Client: The target is a bacterial thiol peroxidase: MTTVNFKGQPVKTIGKLPEVGSKAPDFTLVAQDLSEINLGSFGSKKKIINIVPSLDTGVCATSAKKFQEAVRREPDAVLISVSMDLPFAQSRFCKSESVDQKQVLSCFRSTFPKDYGVQLIEGPLKGLCSRAVVVLDHDNKVIYVQQVPEITQEPDYDSVMKSITK

The starting minibinder is: MSKEERERVLKELRRLYEEIIKAAKKGDRGTQNIAEQQFYLVMRDNGFEELAMDYVLRLMKTENLEEYIEEIKKALDAVVKKAQ

Predicted structure:
């Protein structure tokens, strides 16, 4: 279990982020057309997994857009924004915010929230993901993690981007 | 599932149903999306996984607010019926 804050109030997650140096847990996520996308689908690119509670909240929208812009300059990396939002809600978000639909996947029927230790088990966002970033190298080894201590705050984008340029 | 657990689940689903509808009518997509996810999760985690998936699939096919509201009401009613 990990304790994070939501608007300054402590809430617990179901587990911990994967450890740096470990092999990332596999996953199966859902695209907006309900097709299933697993970790292997991204091949040998480095992966920035941007984990958010719900995309249509201000900070989540900002993080998806800022990471999309930052990753555009990194041809050897791919951005994967993950939330419990249902696929059609993600479609509404991508259309209204001009976010590439390919970079946004749902974990609504996946073990991803448990396997990555991000599922909130209490509080008003119970069941949703905490805010976190997990970065994988080309072999899907975890090279960087960030558990954002206050869910309503943005991640440290610079630290994430530095991790993929080493 | 005990009678008490069943009543708690139904009370929570009714609360979420009302929250989804209120948020959708106001255009509050953040609240709408969160309550939609939690409605799915309450069903999935309390023995109504098939109904939860049916809810998701039906909602994807709605074309307007009226259809959207009706499909969520049908999902709620289906759980009420199965829990009897």
């Amino acid at each position: 279990m990990t304790t994070v804050n939501f608007k300054g109030q402590p809430v617990k997650t179901i587990g911990k982020l994967p450890e740096v140096g470990s092999k990332a847990p596999d996953f199966t996520l859902v695209a907006q057309d309900l097709s299933e996308i697993n970790l292997g689908s991204f091949g040998s690119k480095k992966k920035i997994i941007n984990i958010v509670p719900s995309l249509d909240t201000g900070v989540c929208a900002t993080s998806a857009k800022k990471f999309q812009e930052a990753v555009r300059r990194e041809p050897d990396a791919v951005l994967i924004s993950v939330s419990m939002d249902l696929p059609f809600a993600q479609s509404r978000f991508c259309k209204s915010e001009s976010v590439d639909q390919k970079q946004v996947l749902s974990c609504f029927r996946s073990t991803f929230p448990k396997d990555y230790g991000v599922q909130l088990i209490e509080g008003p966002l119970k069941g949703l993901c905490s805010r976190a970033v997990v970065v994988l190298d080309h072999d899907n080894k975890v090279i960087y993690v960030q558990q954002v201590p206050e869910i309503t705050q943005e991640p440290d984008y610079d630290s994430v981007m530095k991790s993929i340029t080493k | 599932m005990s009678k008490e657990e069943r009543e708690r689940v139904l009370k929570e689903l009714r609360r979420l149903y009302e929250e989804i509808i209120k948020a959708a009518k106001k255009g509050d997509r953040g609240t709408q999306n969160i309550a939609e996810q939690q409605f799915y999760l309450v069903m999935r985690d309390n023995g109504f996984e098939e109904l939860a998936m049916d809810y998701v699939l039906r909602l994807m096919k709605t074309e307007n607010l009226e259809e959207y509201i009706e499909e969520i009401k049908k999902a709620l009613d289906a759980v009420v019926k199965k829990a009897q």

Consultant: Every structure and outcome here is a computed prediction, with no experimental confirmation.

Client: Say what E49S does to the interaction with the target.

Consultant: Nothing notable; the predicted interaction holds. Neither glutamate nor serine at this spot on the binder's third helix makes steady contact with the target, so the lost charge seems to matter little. The starting design remains the current lead.

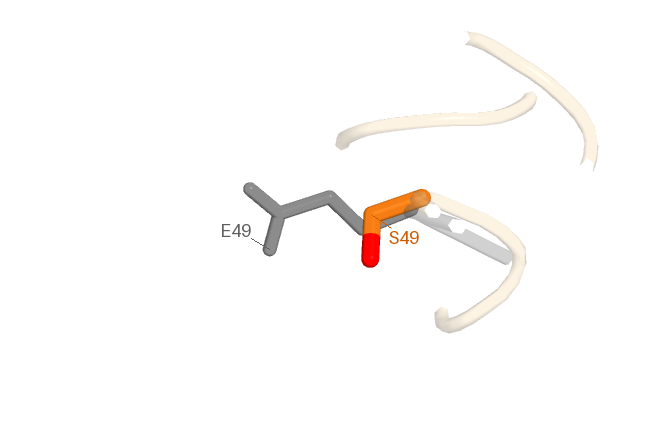
Close-up of E49S, with the old side chain gray, the new one orange and no target residue near enough to appear in blue. Each close-up shows one of several predicted models, with close polar atoms joined by dashes; the text counts only contacts that most of the models share.

Client: Assuming N33Q+I34N+Y40R were built, would it beat the current lead?

Consultant: Probably not; it would fall far short, and no reliable bound structure emerges. In the lead's second helix, Asn33 hydrogen-bonds to target Asp56 and Arg92, Ile34 nestles against target Ser54, Leu125 and Leu128, and Tyr40 rests on target Leu86 and Phe108. Polar replacements plausibly suit those greasy patches poorly, though no single substitution can be blamed.

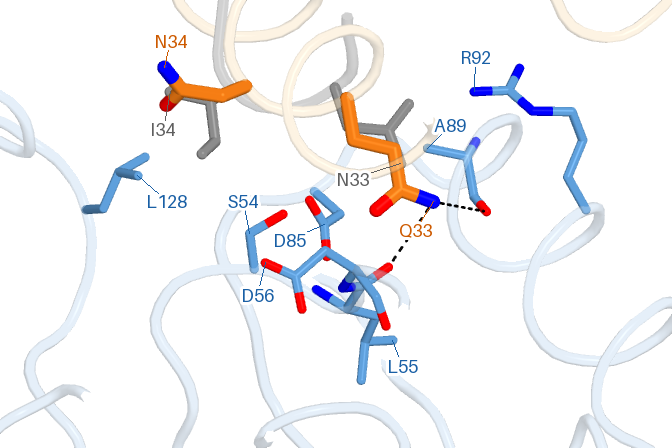
N33Q and I34N, with target residues including Ser54, Asp56, Arg92 and Leu128.

Client: If we make R29E+Y40I+M60F, do we lose affinity?

Consultant: Yes, predicted affinity falls sharply. Binder Arg29 forms a salt bridge with target Asp56 and hydrogen-bonds to Ser96 and the Arg92 backbone; glutamate trades all that for a salt bridge with Arg92. Binder Ile40 keeps target Leu86 but loses Phe108, while Phe60 keeps target Phe88 but loses Leu34. The losses may add up.

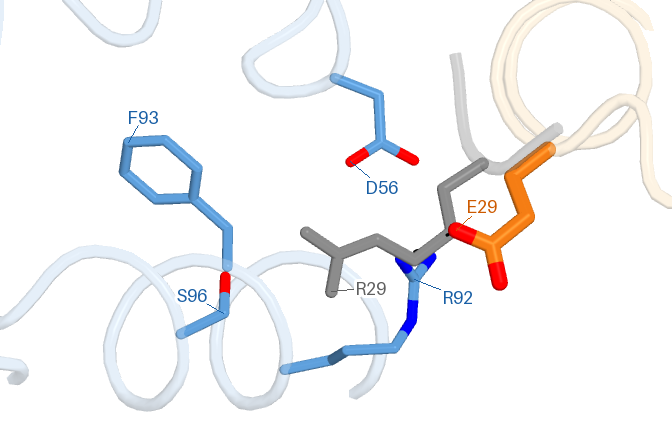
R29E beside target Asp56, Arg92, Phe93 and Ser96.

Client: Does Y40F+V56L+Y68H make this a weaker binder?

Consultant: Yes, much weaker in the model, and the local contacts don't explain it. Binder Phe40 keeps tyrosine's partners, Leu56 adds target Pro87 and Phe88 to valine's Leu86 and Phe108, and His68 engages Phe88 more fully. Elsewhere, binder Glu36 loses its salt bridge with target Arg92, and Asn33 and Ile34 each shed packing, so the added bulk may shift the fit.

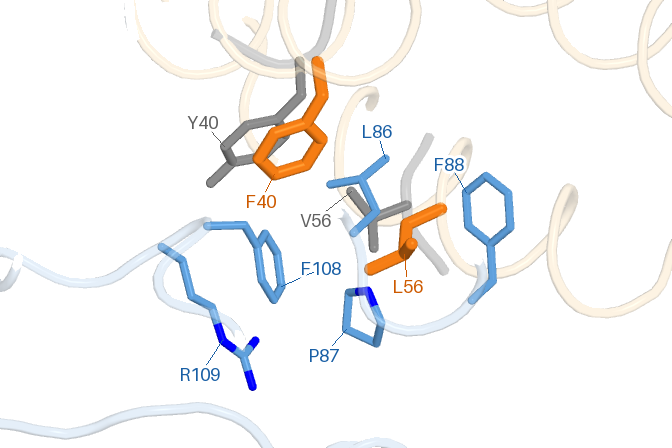
V56L and Y40F near target Leu86, Pro87, Phe88 and Phe108.

Client: What does N33Q alone do to the interaction?

Consultant: It is predicted to hold steady. The longer amide gives up hydrogen bonds to target Asp56 and Arg92 but finds one to Asp85, and the backbone of binder Gly30 now bonds to that of Asp56. The exchange looks even, and the lead stays.

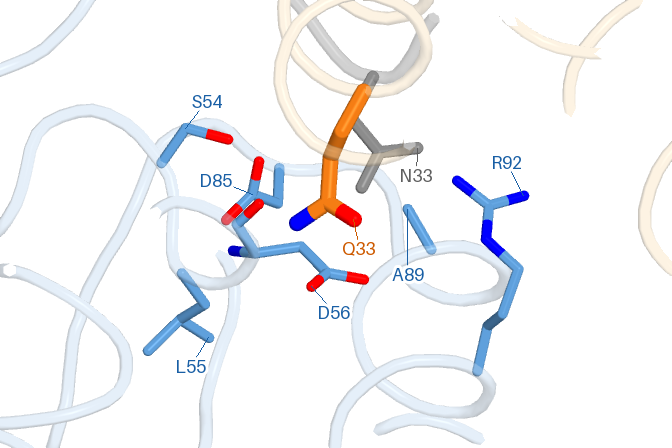
N33Q among target Asp56, Asp85, Ala89 and Arg92.

Client: Would Y40V, if built, outdo the current lead?

Consultant: Probably not; it would fall short. Valine still reaches target Leu86 and Phe108, but presumably covers them less well than tyrosine's ring. Binder Asn33 and Ile34 also slip off target Ala89 and Ser54, respectively, and new contacts elsewhere don't compensate.

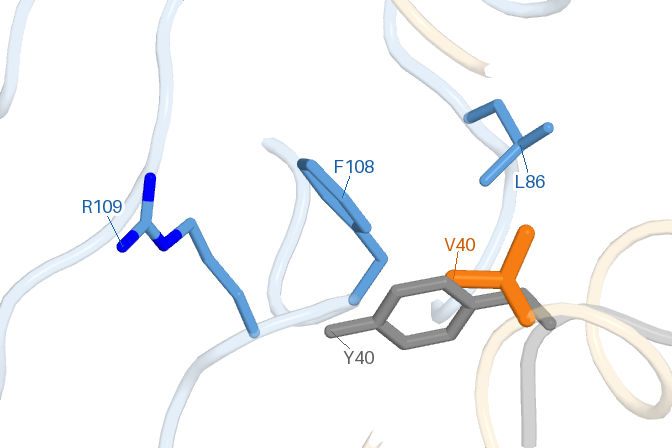
Y40V with target Leu86, Phe108 and Arg109.

Client: Do we lose affinity with Q38L+Y55H+M60D?

Consultant: Yes, computed affinity falls. Binder Gln38 hydrogen-bonds to the backbone of target Pro124 and Lys126, which a leucine side chain cannot do; it leans on Leu128 instead. Binder His55 loses tyrosine's faint touch on target Leu86. Asp60 only skims target Leu34 and Phe88, a nonpolar surface that probably suits methionine better than a charge.

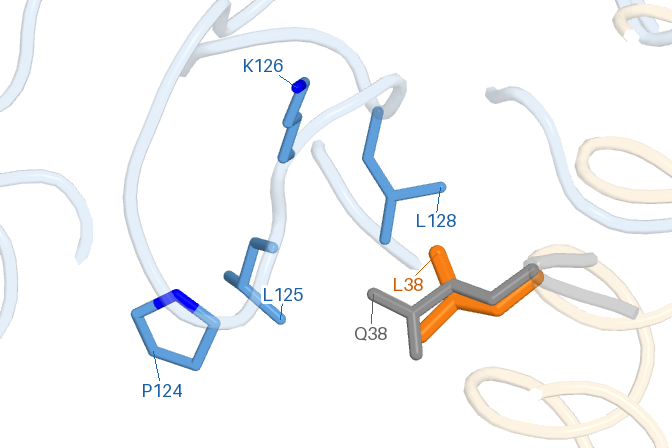
Q38L next to target Pro124, Leu125, Lys126 and Leu128.

Client: Does E36A weaken the binder?

Consultant: No, modelled binding is about unchanged. Binder Glu36 lies against target Phe88 and pairs with Arg92, whereas alanine just grazes Leu86. That salt bridge appears dispensable, perhaps because water competes for the charges. The lead stays.

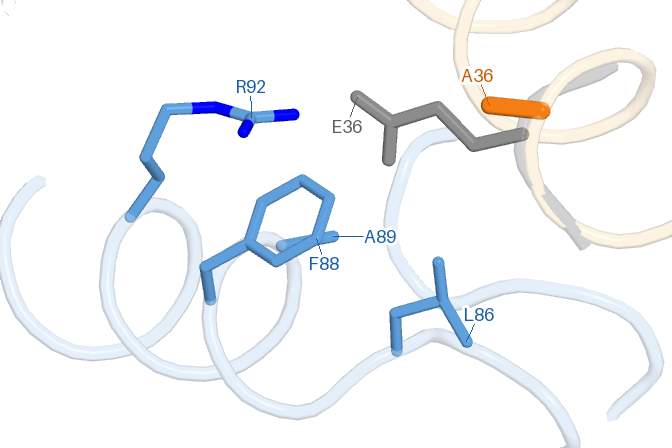
E36A near target Leu86, Phe88, Ala89 and Arg92.

Client: Tell me what G30D does to the interaction.

Consultant: It loosens the predicted interaction. Binder Gly30 sits just within reach of target Asp56. Aspartate gains contact with Thr57, but binder Asn33 and Ile34 lose some packing. Added bulk, or a negative charge near Asp56, could be responsible.

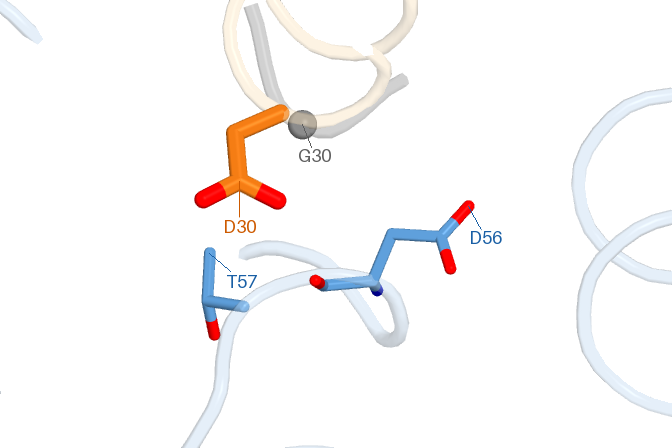
G30D beside target Asp56 and Thr57.

Client: Assuming T31V+V42L+L51E were built, would it beat the current lead?

Consultant: Most likely, yes, and it becomes the current lead. The contacts don't explain why: none of these positions steadily touches the target before or after, and binder Gln38 even loses its bond to target Lys126. An effect on the binder's own helices is possible, but the credit can't be divided.

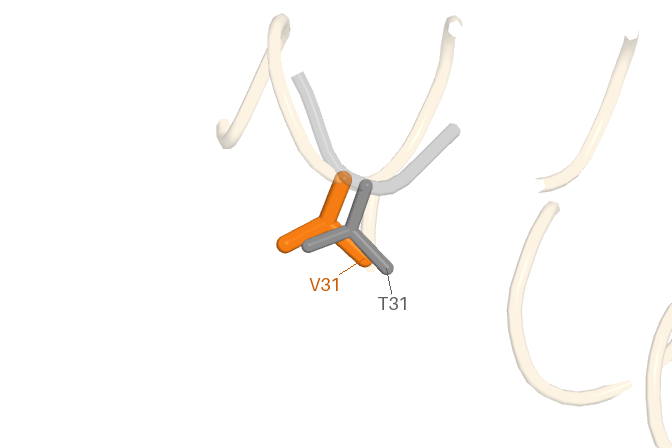
T31V, with no target residue close enough to be drawn.

Client: If we make L59N on that lead, do we lose affinity?

Consultant: No, we are predicted to gain it, so L59N is carried forward. Both leucine and asparagine contact target Phe88. The differences lie elsewhere: binder Arg29 picks up a hydrogen bond to target Ser96, Gln37 to the Pro53 backbone, and Gln38 to the Lys126 backbone again. The change may let the second helix settle better.

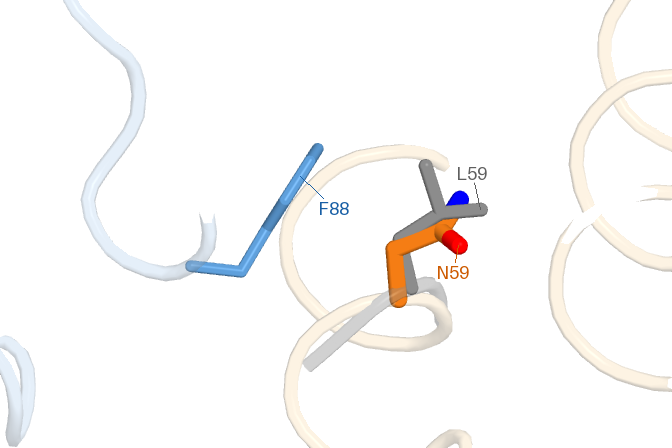
L59N with target Phe88.

Client: Does N33R+Q37R+R44A make it a weaker binder?

Consultant: Yes, far weaker by prediction, with no trustworthy placement on the target. In the lead, binder Asn33 bonds to target Asp56 and Arg92, Gln37 fits among target Met84, Asp85 and Leu128, and Arg44 bonds to the backbone of target Phe108. The incoming arginines may be too large, and alanine cannot replace Arg44's bond.

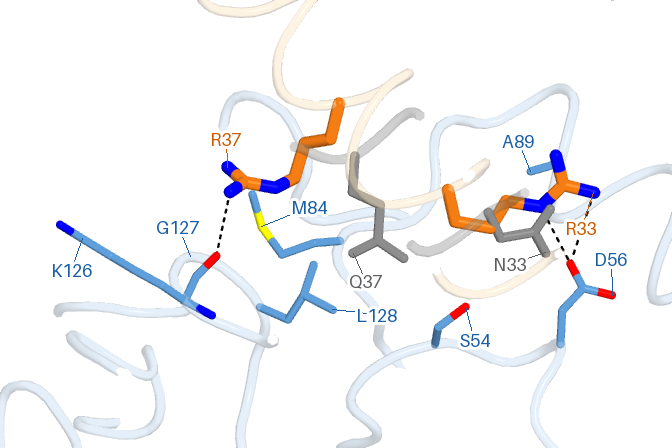
Q37R and N33R, with target residues including Asp56, Met84, Ala89 and Leu128.

Client: Say what L41W+R44I+M53Y does to the interaction.

Consultant: It greatly loosens the modelled interaction. Binder Leu41 touches target Met84 and Gly127, while tryptophan keeps only Met84. Binder Arg44 and Met53 both engage target Phe108, but neither replacement holds steady contact with the target. Losing that grip is a plausible cause, though the substitutions can't be separated.

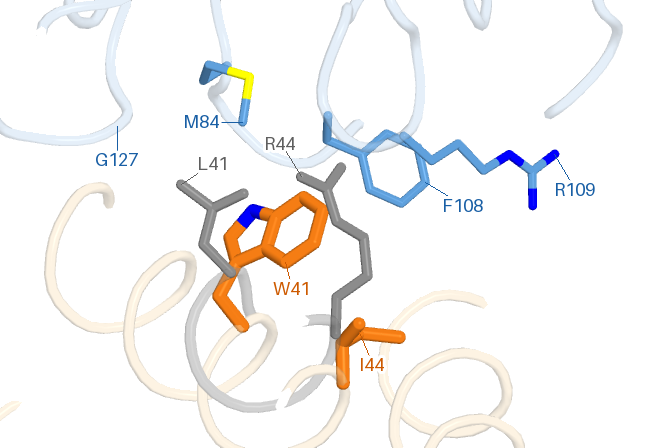
L41W and R44I near target Met84, Phe108, Arg109 and Gly127.

Client: Would a Q37A variant beat the current lead?

Consultant: Most likely, yes, and it takes over as the current lead. Binder Gln37 hydrogen-bonds to target Pro53 and Asp85 and contacts Met84 and Leu128; alanine retains only Met84. Yet binder Asn33 now meets target Ala89, Ile34 meets Ser54, and Met53 meets Arg109. The small side chain seems to let its neighbours seat better, outweighing the lost bonds.

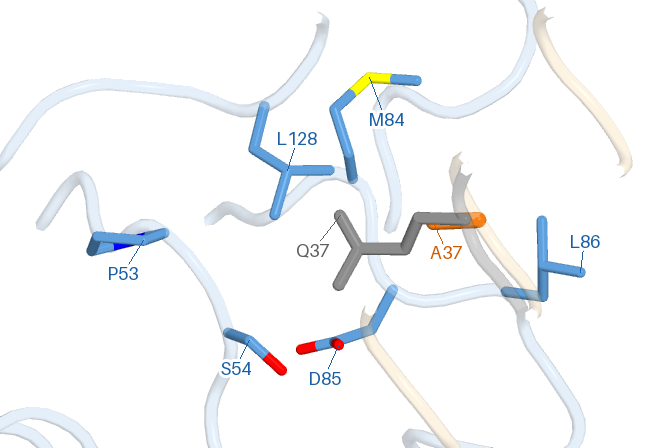
Q37A among target Pro53, Met84, Asp85 and Leu128.

Client: If we make E36M+L41R+Y68F, does affinity drop?

Consultant: Yes, expected affinity drops steeply. Binder Met36 exchanges the salt bridge to target Arg92 for contact with Leu86, and Phe68 loses tyrosine's light touch on target Phe88 and Arg92. Binder Arg41 keeps leucine's partners and adds a bond to target Gln119, but puts a charge beside nonpolar Met84. That may be costly, although the contacts alone don't account for so large a fall.

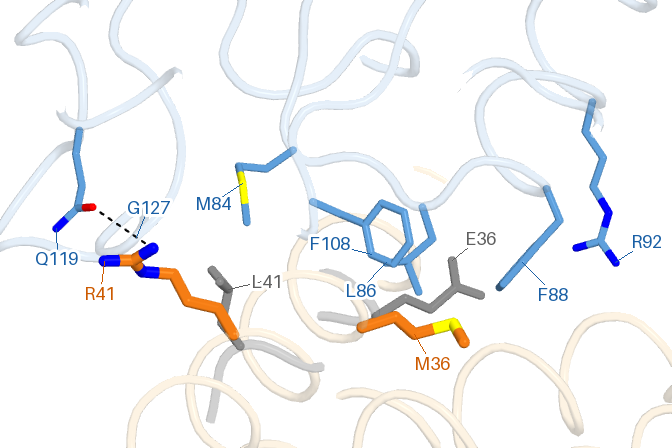
L41R and E36M, with target residues including Met84, Phe88, Arg92 and Gln119.

Client: Does Y68E make this a weaker binder?

Consultant: No, predicted binding is much the same, and the lead stays. Tyr68, on the binder's fourth helix, only brushes target Phe88 and Arg92, and glutamate brushes just Arg92. Binder Arg29 loses its links to target Asp56 and Ser96 without evident cost, so those may not be essential.

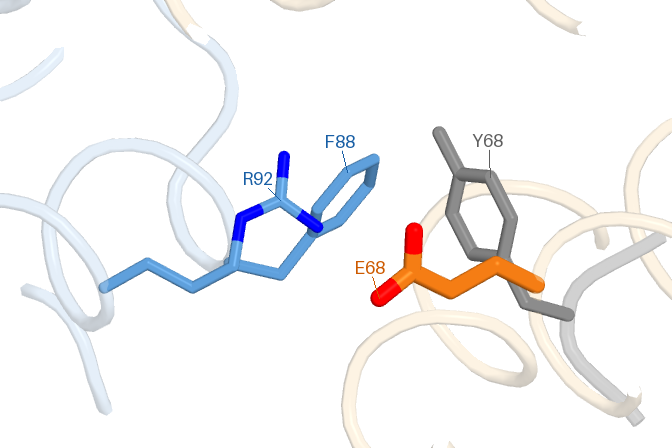
Y68E near target Phe88 and Arg92.

Client: What does I34F+E36Q+M53A do to the interaction?

Consultant: It loosens it drastically in the prediction, leaving no dependable bound arrangement. Phenylalanine may not fit where binder Ile34 meets target Leu125 and Leu128, and alanine probably lacks Met53's reach to target Phe108 and Arg109. Glutamine removes Glu36's charge, a less likely culprit given the earlier E36A result.

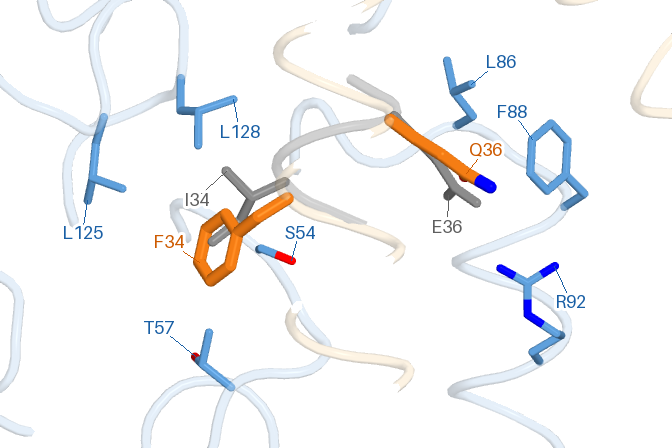
I34F and E36Q, with target residues including Ser54, Phe88, Arg92, Leu125 and Leu128.

Client: Which design comes out best overall?

Consultant: The one carrying T31V+Q37A+V42L+L51E+L59N. It has a confidently modelled interface and is predicted to bind far better than the start.

Its sequence is: MSKEERERVLKELRRLYEEIIKAAKKGDRGVQNIAEAQFYLLMRDNGFEEEAMDYVLRNMKTENLEEYIEEIKKALDAVVKKAQ

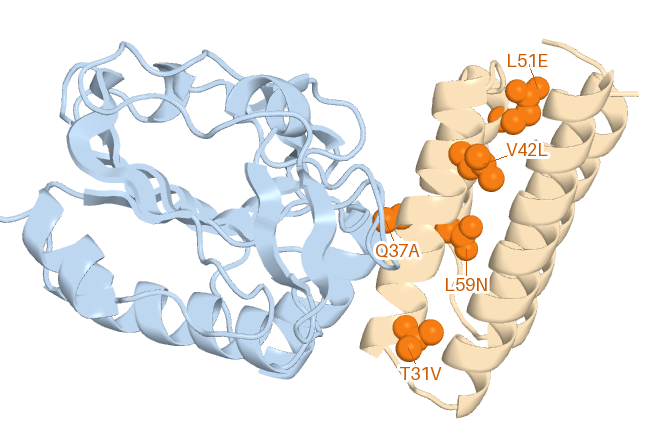
The final complex, with the target pale blue, the binder pale orange and side chains that differ from the start as orange spheres.

Client: So what does this target want from a binder?

Consultant: The predictions favor a snug, largely nonpolar face on the binder's second and third helices. Binder Ile34 covers target Leu125 and Leu128, Leu41 meets Met84, and Tyr40, Met53 and Val56 gather around Phe108. Binder Met60 spans target Leu34, Pro87 and Phe88. Of these, only position 40 is varied alone, and there tyrosine beats valine.

Around that core, the favored design has an amide at 33 near target Asp56, Gln38 and Arg44 bonding to the target's backbone, and Arg29 facing Asp56 and Glu97. The predictions prefer glycine to aspartate at 30, alanine to glutamine at 37, and asparagine to leucine at 59. Val31, Leu42 and Glu51 help as a group, while positions 36, 49 and 68 tolerate the single substitutions tried.

They argue against bulk at 30 and 37 and, less certainly because those substitutions come in combinations, against charges or oversized side chains in the nonpolar core. Avoid chasing extra contacts for their own sake, since how the whole helix seats appears to matter more.